The target is the plasmid stabilization system protein from Cytophagales.

Target sequence: MNLIWEPDAKEDVRLIYAQLYDHSPALADDWSDELEKKVTTLLNFPEMGRLVPELQIRFIREVFVRRFRLVYQYQDNVVRVLAIRPMGRPLGKI

Starting nanobody, numbered sequentially along the chain: EVQLVESGGGVVQPGRSLRLSCAASGFFLFSFDMSWVRQAPGKGLEWIGDIKSDGWTEYNPSLKSLVTISRDDSTNTLYLQMNSLRAEDTAIYYCAKRDIVNPSLEDLWGKGTLVTVSS

In silico complex, binder last:
């Protein structure tokens, strides 16, 4: 199982961490830990995420980490993290 | 929980090369600046170099030609490549997460890996 981080997804992680940190360092650290654990689980169970209906592409899925959507593609033994987005907002460009 | 685990140390002959690893859990390396630091027996801490979140590296000028820091974001692992090892490179090598707020040494440093350069 291979993991690929798109550059935009890495930037999403950095920006979300900084936003949470400005509110509370403990919240940022808890979120970072939960995200890392979720990604580890995802590599073992890559189909655990539900398909994203608004994209209508069968291999694009999402899982949730607190109030954020981790959007990823699973195809050909590769998990590709595409974006991390707040819940309750449109995904935007993926 | 945040954890850093160094590995790859051991006894090595002078002139050889060695690559050390630092496995991170509880956070992603690409989100932080990271450092390698070492401590020789009976000496203070010596800064080896940094890698920034964007991948840009900076080195201690006295070690610059001998070391290379790299990062694999797919495995969340930091590396220190050391070349042309000398007896004076005998030390415990640590990786460290550089935090913006009061990091505790235990929470942000690994336990270290011992490198012994012995003829």
């Amino acid at each position: 199982m291979n993991l690929i981080w798109e550059p935009d997804a890495k930037e999403d992680v950095r920006l979300i961490y900084a936003q949470l940190y400005d509110h509370s360092p403990a919240l940022a650290d808890d979120w970072s830990d939960e995200l890392e654990k979720k990604v580890t689980t995802l590599l073992n169970f890559p189909e655990m995420g539900r398909l994203v209906p608004e994209l209508q592409i069968r291999f694009i899925r999402e899982v949730f980490v607190r109030r954020f959507r981790l959007v990823y593609q699973y195809q050909d033994n590769v998990v590709r993290v595409l974006a991390i987005r707040p819940m309750g907002r449109p995904l935007g460009k993926i | 929980e945040v954890q850093l685990v160094e590995s790859g140390g051991g006894v090595v002959q002078p002139g050889r090369s060695l690559r050390l690893s630092c496995a991170a859990s509880g956070f992603f390396l690409f989100s932080f600046d990271m450092s390698w630091v070492r401590q020789a027996p009976g000496k203070g801490l010596e800064w080896i170099g940094d890698i920034k979140s964007d991948g840009w590296t900076e080195y201690n000028p006295s070690l610059k030609s001998l070391v290379t820091i790299s990062r694999d974001d797919s495995t969340n692992t930091l590396y220190l490549q050391m070349n042309s090892l000398r007896a004076e490179d005998t030390a415990i090598y640590y990786c460290a997460k550089r935090d913006i707020v009061n990091p505790s040494l235990e929470d942000l440093w690994g336990k270290g890996t011992l490198v012994t350069v012995s003829s």

Every structure and binding outcome here comes from computation, and none from measurement.

Q: The starting design is the first reference. Its CDR1 residue Phe28 lies against target Trp5, Leu35, Glu36 and Val39. What does p.Phe28Tyr do?

A: It is predicted to diminish binding. The candidate cannot be placed reliably on the target, so a cost of burying the added hydroxyl in this background is only a guess.

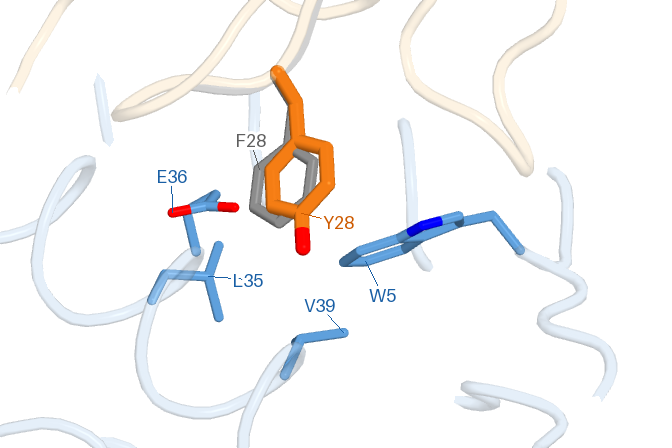
Replacement p.Phe28Tyr, with the old side chain gray, the new one orange, and target Trp5, Leu35, Glu36 and Val39 blue. Dashes in these pictures mark polar contacts in a single prediction; a bond that most other predictions lack is treated as absent in the text.

Q: How does p.Phe28Leu/p.Asp99Gly fare, changing the same ring along with a CDR3 aspartate that grazes target Tyr21?

A: The calculation strongly disfavors it and finds no dependable binding mode. Glycine may loosen CDR3, but the two effects cannot be separated.

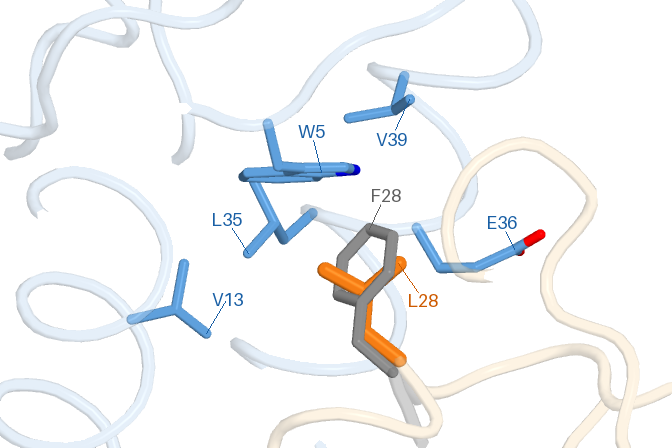
Replacement p.Phe28Leu among target Trp5, Val13, Leu35, Glu36 and Val39.

Q: Ser31 in CDR1 only brushes target Val13 and Arg14. What follows from p.Ser31Val?

A: Binding is predicted to get a large boost, and this candidate becomes the reference. Val31 rests on target Tyr17, which binder Ile100 now also reaches, while binder Glu1 loses its backbone hydrogen bond to target Asp33. Exchanging a small polar group for a branched, nonpolar one probably completes a hydrophobic cluster around the tyrosine ring.

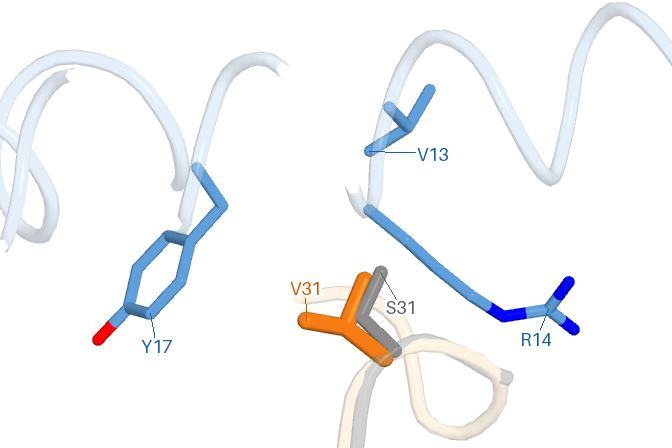
Replacement p.Ser31Val beside target Val13, Arg14 and Tyr17.

Q: Phe30 in CDR1 contacts target Trp5, Lys10 and Val13, and its backbone hydrogen-bonds to Arg14. In CDR3, Asp99 grazes target Tyr21, and Ile100 meets target Tyr17 and Tyr21. What about p.Phe30Tyr/p.Asp99Trp/p.Ile100Val?

A: It is predicted to diminish binding greatly. No trustworthy complex emerges. A hydroxyl may fit poorly at position 30, though either CDR3 change could be responsible.

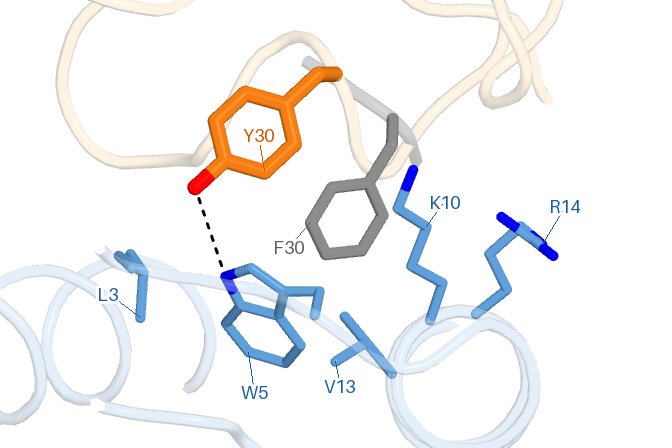
Replacement p.Phe30Tyr with target Leu3, Trp5, Lys10, Val13 and Arg14.

Q: The backbone of CDR1 Gly26 hydrogen-bonds to target Asp33 and Glu36. What happens when it changes alongside binder Phe30 and Ile100, in p.Gly26Pro/p.Phe30Met/p.Ile100Trp?

A: This candidate is heavily disfavored by the calculation, and its placement is uncertain. Proline restricts the backbone and lacks an amide hydrogen, which is one possible cause, as is losing the Phe30 ring.

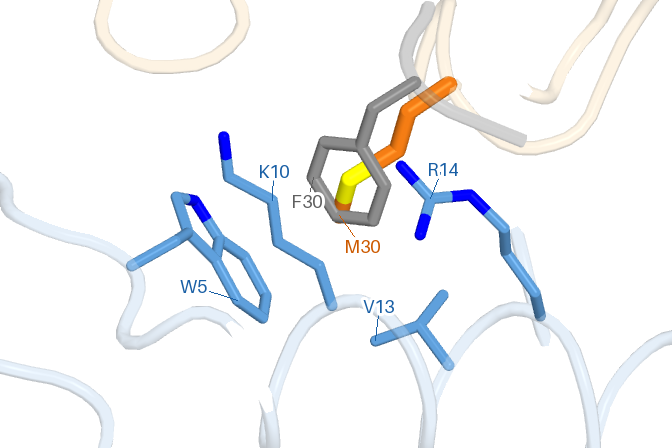
Replacement p.Phe30Met with target Trp5, Lys10, Val13 and Arg14.

Q: Binder Phe28 still sits by target Trp5, and Ile100 by the two target tyrosines, while CDR3 Leu105 has no lasting contact. How does p.Phe28Leu/p.Ile100Tyr/p.Leu105Tyr compare?

A: Predicted binding is about unchanged, so the reference stays. Leu28 keeps target Trp5, Leu35 and Glu36 but loses Val39, and Tyr100 adds target Ala18. The changes may offset one another or may each matter little.

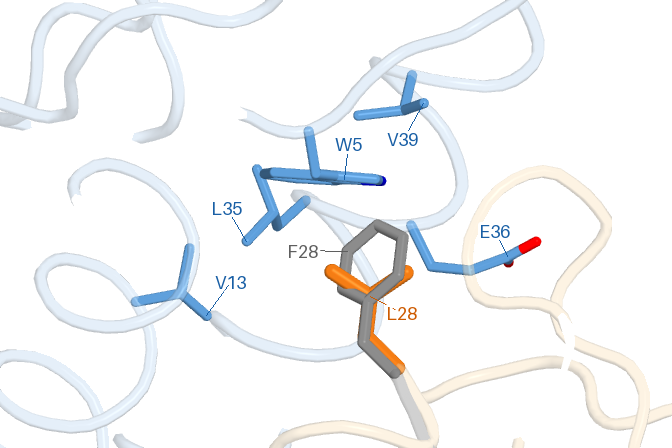
Replacement p.Phe28Leu near target Trp5, Val13, Leu35, Glu36 and Val39.

Q: What does p.Gly26Asn/p.Phe28Lys do to a design whose Gly26 bonds to target Asp33 and whose Phe28 covers target Trp5 and Leu35?

A: It is predicted to diminish binding sharply. No reliable pose is available, but lysine plausibly puts a charge where the target offers mostly nonpolar surface.

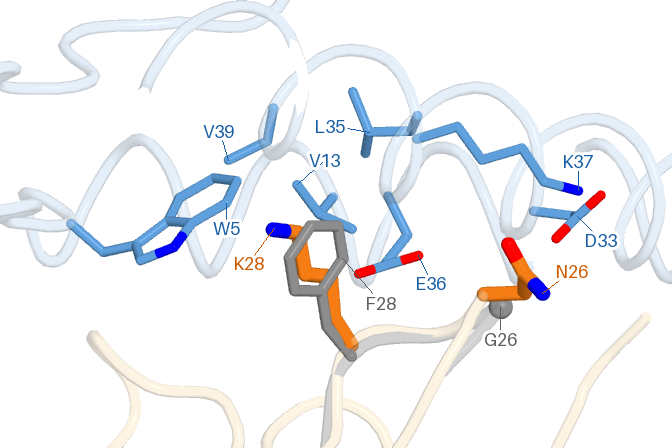
Candidate p.Gly26Asn/p.Phe28Lys overlaid on the earlier pose, with target Trp5, Asp33, Leu35 and Glu36.

Q: The backbone of CDR2 Ser53 hydrogen-bonds to target Arg14, and CDR3 Val101 touches target Tyr21. With binder Gly26 also changed, how does p.Gly26His/p.Ser53Tyr/p.Val101Met fare?

A: The calculation rates it about level with the reference, which is kept. His26 retains the backbone bond to target Asp33 and adds packing and another hydrogen bond there, but loses the bond to Glu36. Tyr53 leans on target Arg14 in place of bonding to it, and Met101 stays on target Tyr21. Elsewhere, binder Asp99 gains a hydrogen bond to that tyrosine. Around target Arg14, binder Val31 gains contact, Phe30 loses its backbone bond, and Arg71 no longer brings a like charge close. These exchanges seem to cancel.

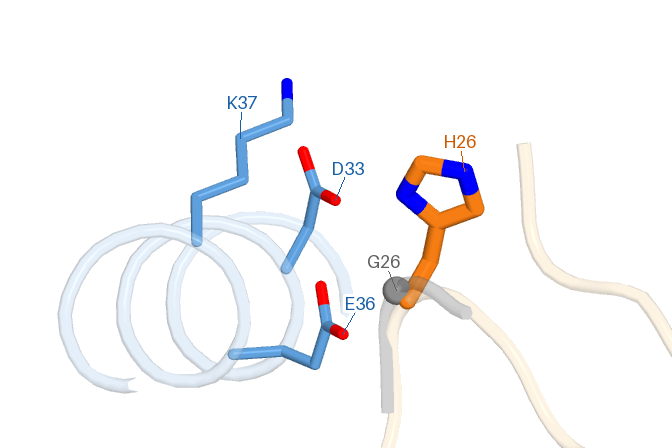
Replacement p.Gly26His beside target Asp33, Glu36 and Lys37.

Q: Candidate p.Phe28Arg/p.Phe30Val/p.Ser53Ala changes both rings that touch target Trp5 and the serine bonded to target Arg14. What is the result?

A: It is strongly disfavored by the calculation, with no settled pose. Removing both rings while introducing a charge probably undoes the hydrophobic packing of CDR1.

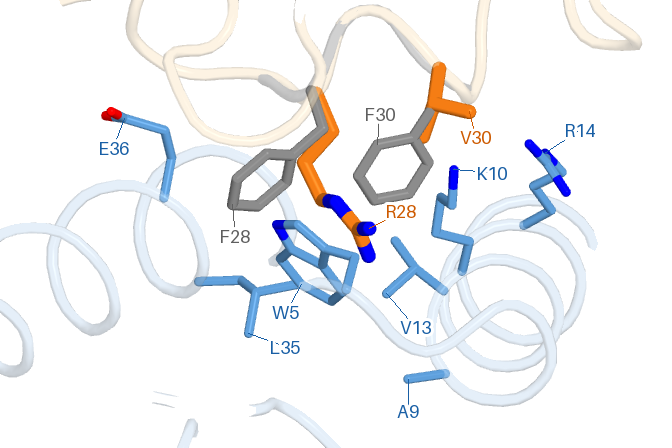
Replacements p.Phe28Arg/p.Phe30Val overlaid on the earlier pose, with target Trp5, Lys10, Val13 and Leu35.

Q: And p.Phe28Ile/p.Ile100Asp, at the positions facing target Trp5 and target Tyr17 and Tyr21?

A: Binding is predicted to be much diminished, and the new contacts cannot be trusted. Aspartate is costly to shield from water against aromatic rings, and isoleucine, branched close to the backbone, may fit position 28 poorly.

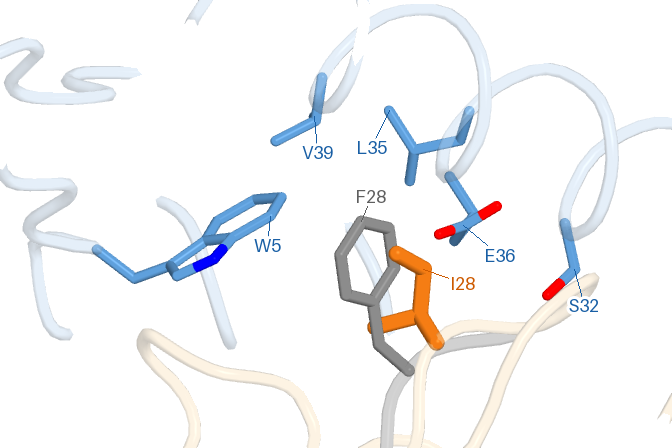
Replacement p.Phe28Ile with target Trp5, Ser32, Leu35, Glu36 and Val39.

Q: At the same two sites, what does p.Phe28Tyr/p.Ile100Tyr do?

A: It is favored by the calculation and becomes the reference. Tyr28 contacts target Trp5, Leu35 and Glu36 but not Val39, while Tyr100 spans target Tyr17, Ala18 and Tyr21. Since p.Phe28Tyr alone is disfavored in the starting design, the broader reach of Tyr100 is the likelier cause, though this pair does not isolate it.

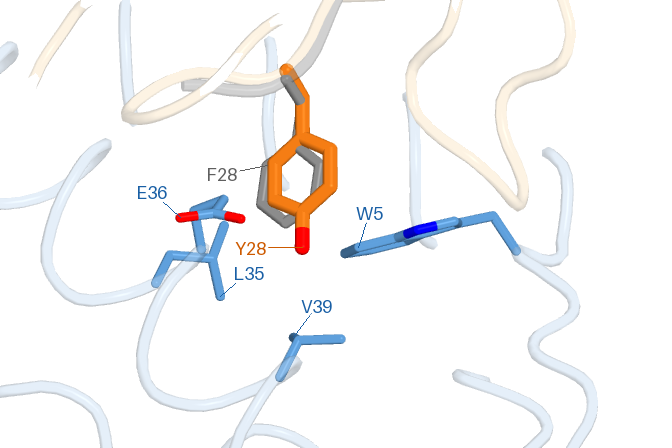
Replacement p.Phe28Tyr among target Trp5, Leu35, Glu36 and Val39.

Q: Binder Tyr28 and Phe30 now share target Trp5. How does p.Tyr28Arg/p.Phe30Met compare?

A: The calculation disfavors it by a wide margin and gives no credible pose. Arginine's charge and methionine's flexible chain are probably poor substitutes for two flat rings.

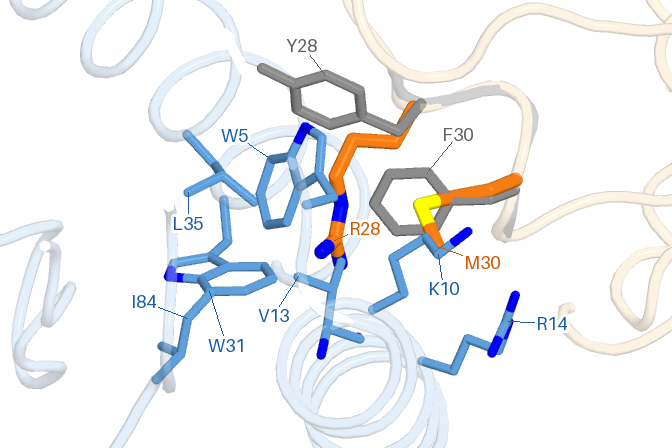
Candidate p.Tyr28Arg/p.Phe30Met overlaid on the earlier pose, with target Trp5, Lys10, Val13 and Leu35.

Q: What if those rings change together with the glycine bonded to target Asp33, in p.Gly26Ser/p.Tyr28Ile/p.Phe30Leu?

A: This is predicted to diminish binding greatly. The complex is again uncertain. Nonpolar character without a matching shape may be insufficient, although Ser26 could contribute.

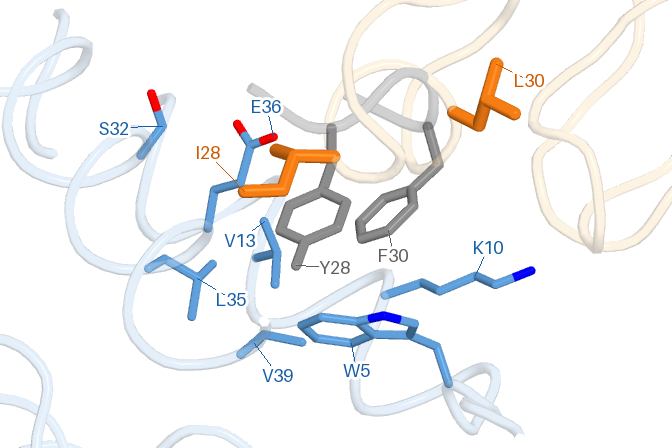
Replacements p.Tyr28Ile/p.Phe30Leu near target Trp5, Lys10, Val13 and Leu35.

Q: Binder Tyr28 touches target Trp5, Leu35 and Glu36, whereas CDR3 Leu105 and Glu106 make no persistent contact. What comes of p.Tyr28Leu/p.Leu105Ala/p.Glu106Phe?

A: It is predicted to boost binding, and all three replacements enter the reference. Leu28 keeps the same partners, and neither Ala105 nor Phe106 steadily touches the target, so contacts do not explain the gain. An indirect effect on CDR3 is possible.

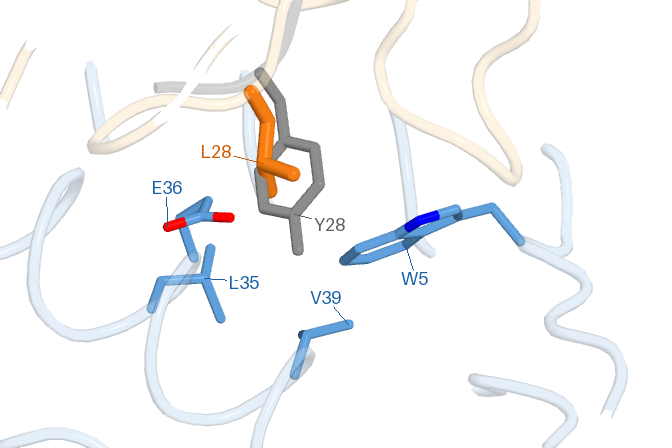
Replacement p.Tyr28Leu with target Trp5, Leu35, Glu36 and Val39.

Q: Binder Ser53 holds target Arg14 through its backbone. What does p.Ser53Ile do?

A: Predicted binding stays about the same, and the reference keeps serine. Ile53 preserves the bond and also lies against the arginine, suggesting that extra packing here is worth little.

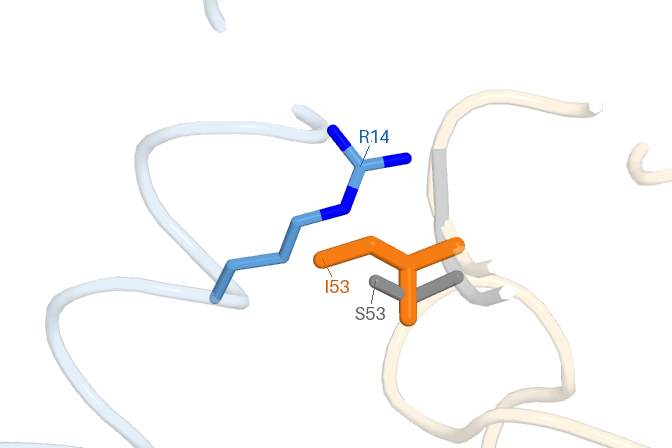
Replacement p.Ser53Ile beside target Arg14.

Q: Binder Phe30 rests on target Trp5, Lys10 and Val13, and binder Tyr100 on target Tyr17, Ala18 and Tyr21. How does p.Phe30Val/p.Tyr100Phe fare?

A: It is strongly disfavored by the calculation. Val30 loses target Val13 and the bond to Arg14, and Phe100 loses target Tyr21. Binder Val31 shifts from target Tyr17 to Val13, and the backbone bonds from binder Gly26 to target Glu36 and binder Ser53 to target Arg14 disappear. The smaller Val30 may let CDR1 slip, but Phe100 may share the blame.

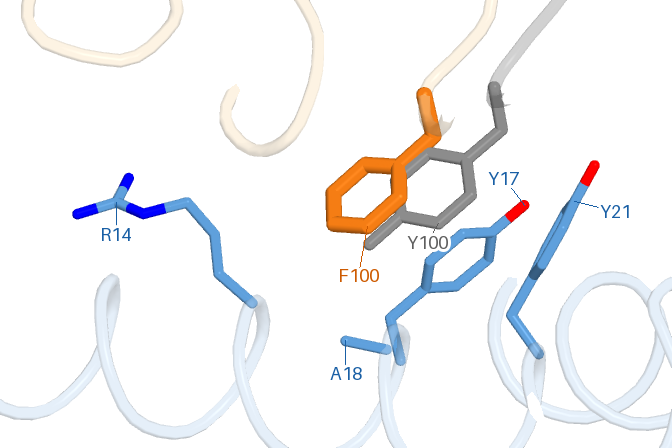
Replacement p.Tyr100Phe with target Arg14, Tyr17, Ala18 and Tyr21.

Q: What about p.Tyr100Leu alone, at the site covering target Tyr17, Ala18 and Tyr21?

A: It is predicted to diminish binding. Leu100 touches both target tyrosines but misses Ala18, which suggests that the longer, flat tyrosine covers this helix better.

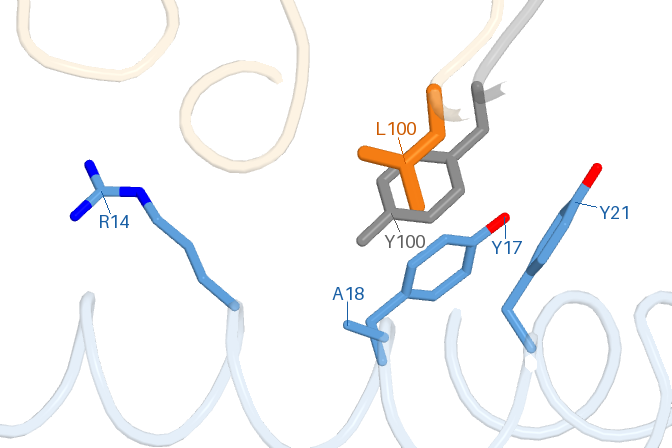
Replacement p.Tyr100Leu with target Arg14, Tyr17, Ala18 and Tyr21.

The best design overall carries p.Phe28Leu/p.Ser31Val/p.Ile100Tyr/p.Leu105Ala/p.Glu106Phe. The calculation strongly favors it over the start and models its interface with confidence.

Final sequence: EVQLVESGGGVVQPGRSLRLSCAASGFLLFVFDMSWVRQAPGKGLEWIGDIKSDGWTEYNPSLKSLVTISRDDSTNTLYLQMNSLRAEDTAIYYCAKRDYVNPSAFDLWGKGTLVTVSS

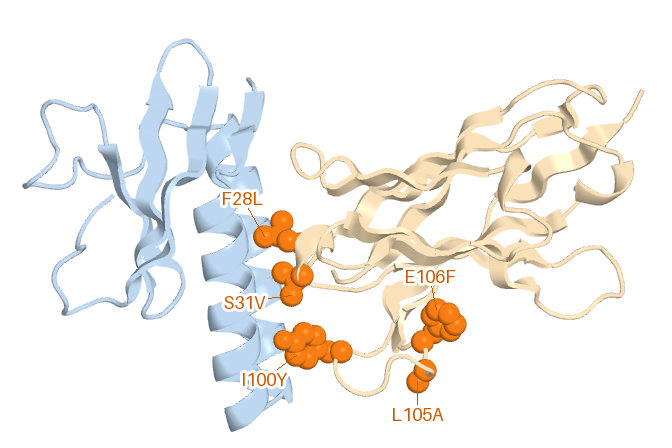
The whole final complex, with the target pale blue, the binder pale orange, and side chains that differ from the start as orange spheres.

Against this target, the predictions favor a hydrophobic CDR1 spread over target Trp5 and the neighboring helices. Binder position 28 accepts leucine, phenylalanine or tyrosine, depending on the background. Position 30 is best left as phenylalanine, since every candidate changing it is strongly disfavored, though always with other replacements. Valine at 31, against target Tyr17, gives the clearest predicted gain, and tyrosine at 100 is favored over leucine for covering target Tyr17, Ala18 and Tyr21. Binder Phe32 and Val101 complete that patch.

The favored design also keeps hydrogen bonds from binder Gly26 to target Asp33 and Glu36, from Ser53 to target Arg14, and from framework Ser74 to target Leu3, plus a salt bridge from framework Asp73 to target Lys10. Its Ala105 and Phe106 accompany a predicted gain without a clear role, and more bulk at binder position 53 brings no evident benefit. The predictions argue against charged residues at 28 or 100, isoleucine at 28 and proline at 26, although each of these warnings rests on combined replacements.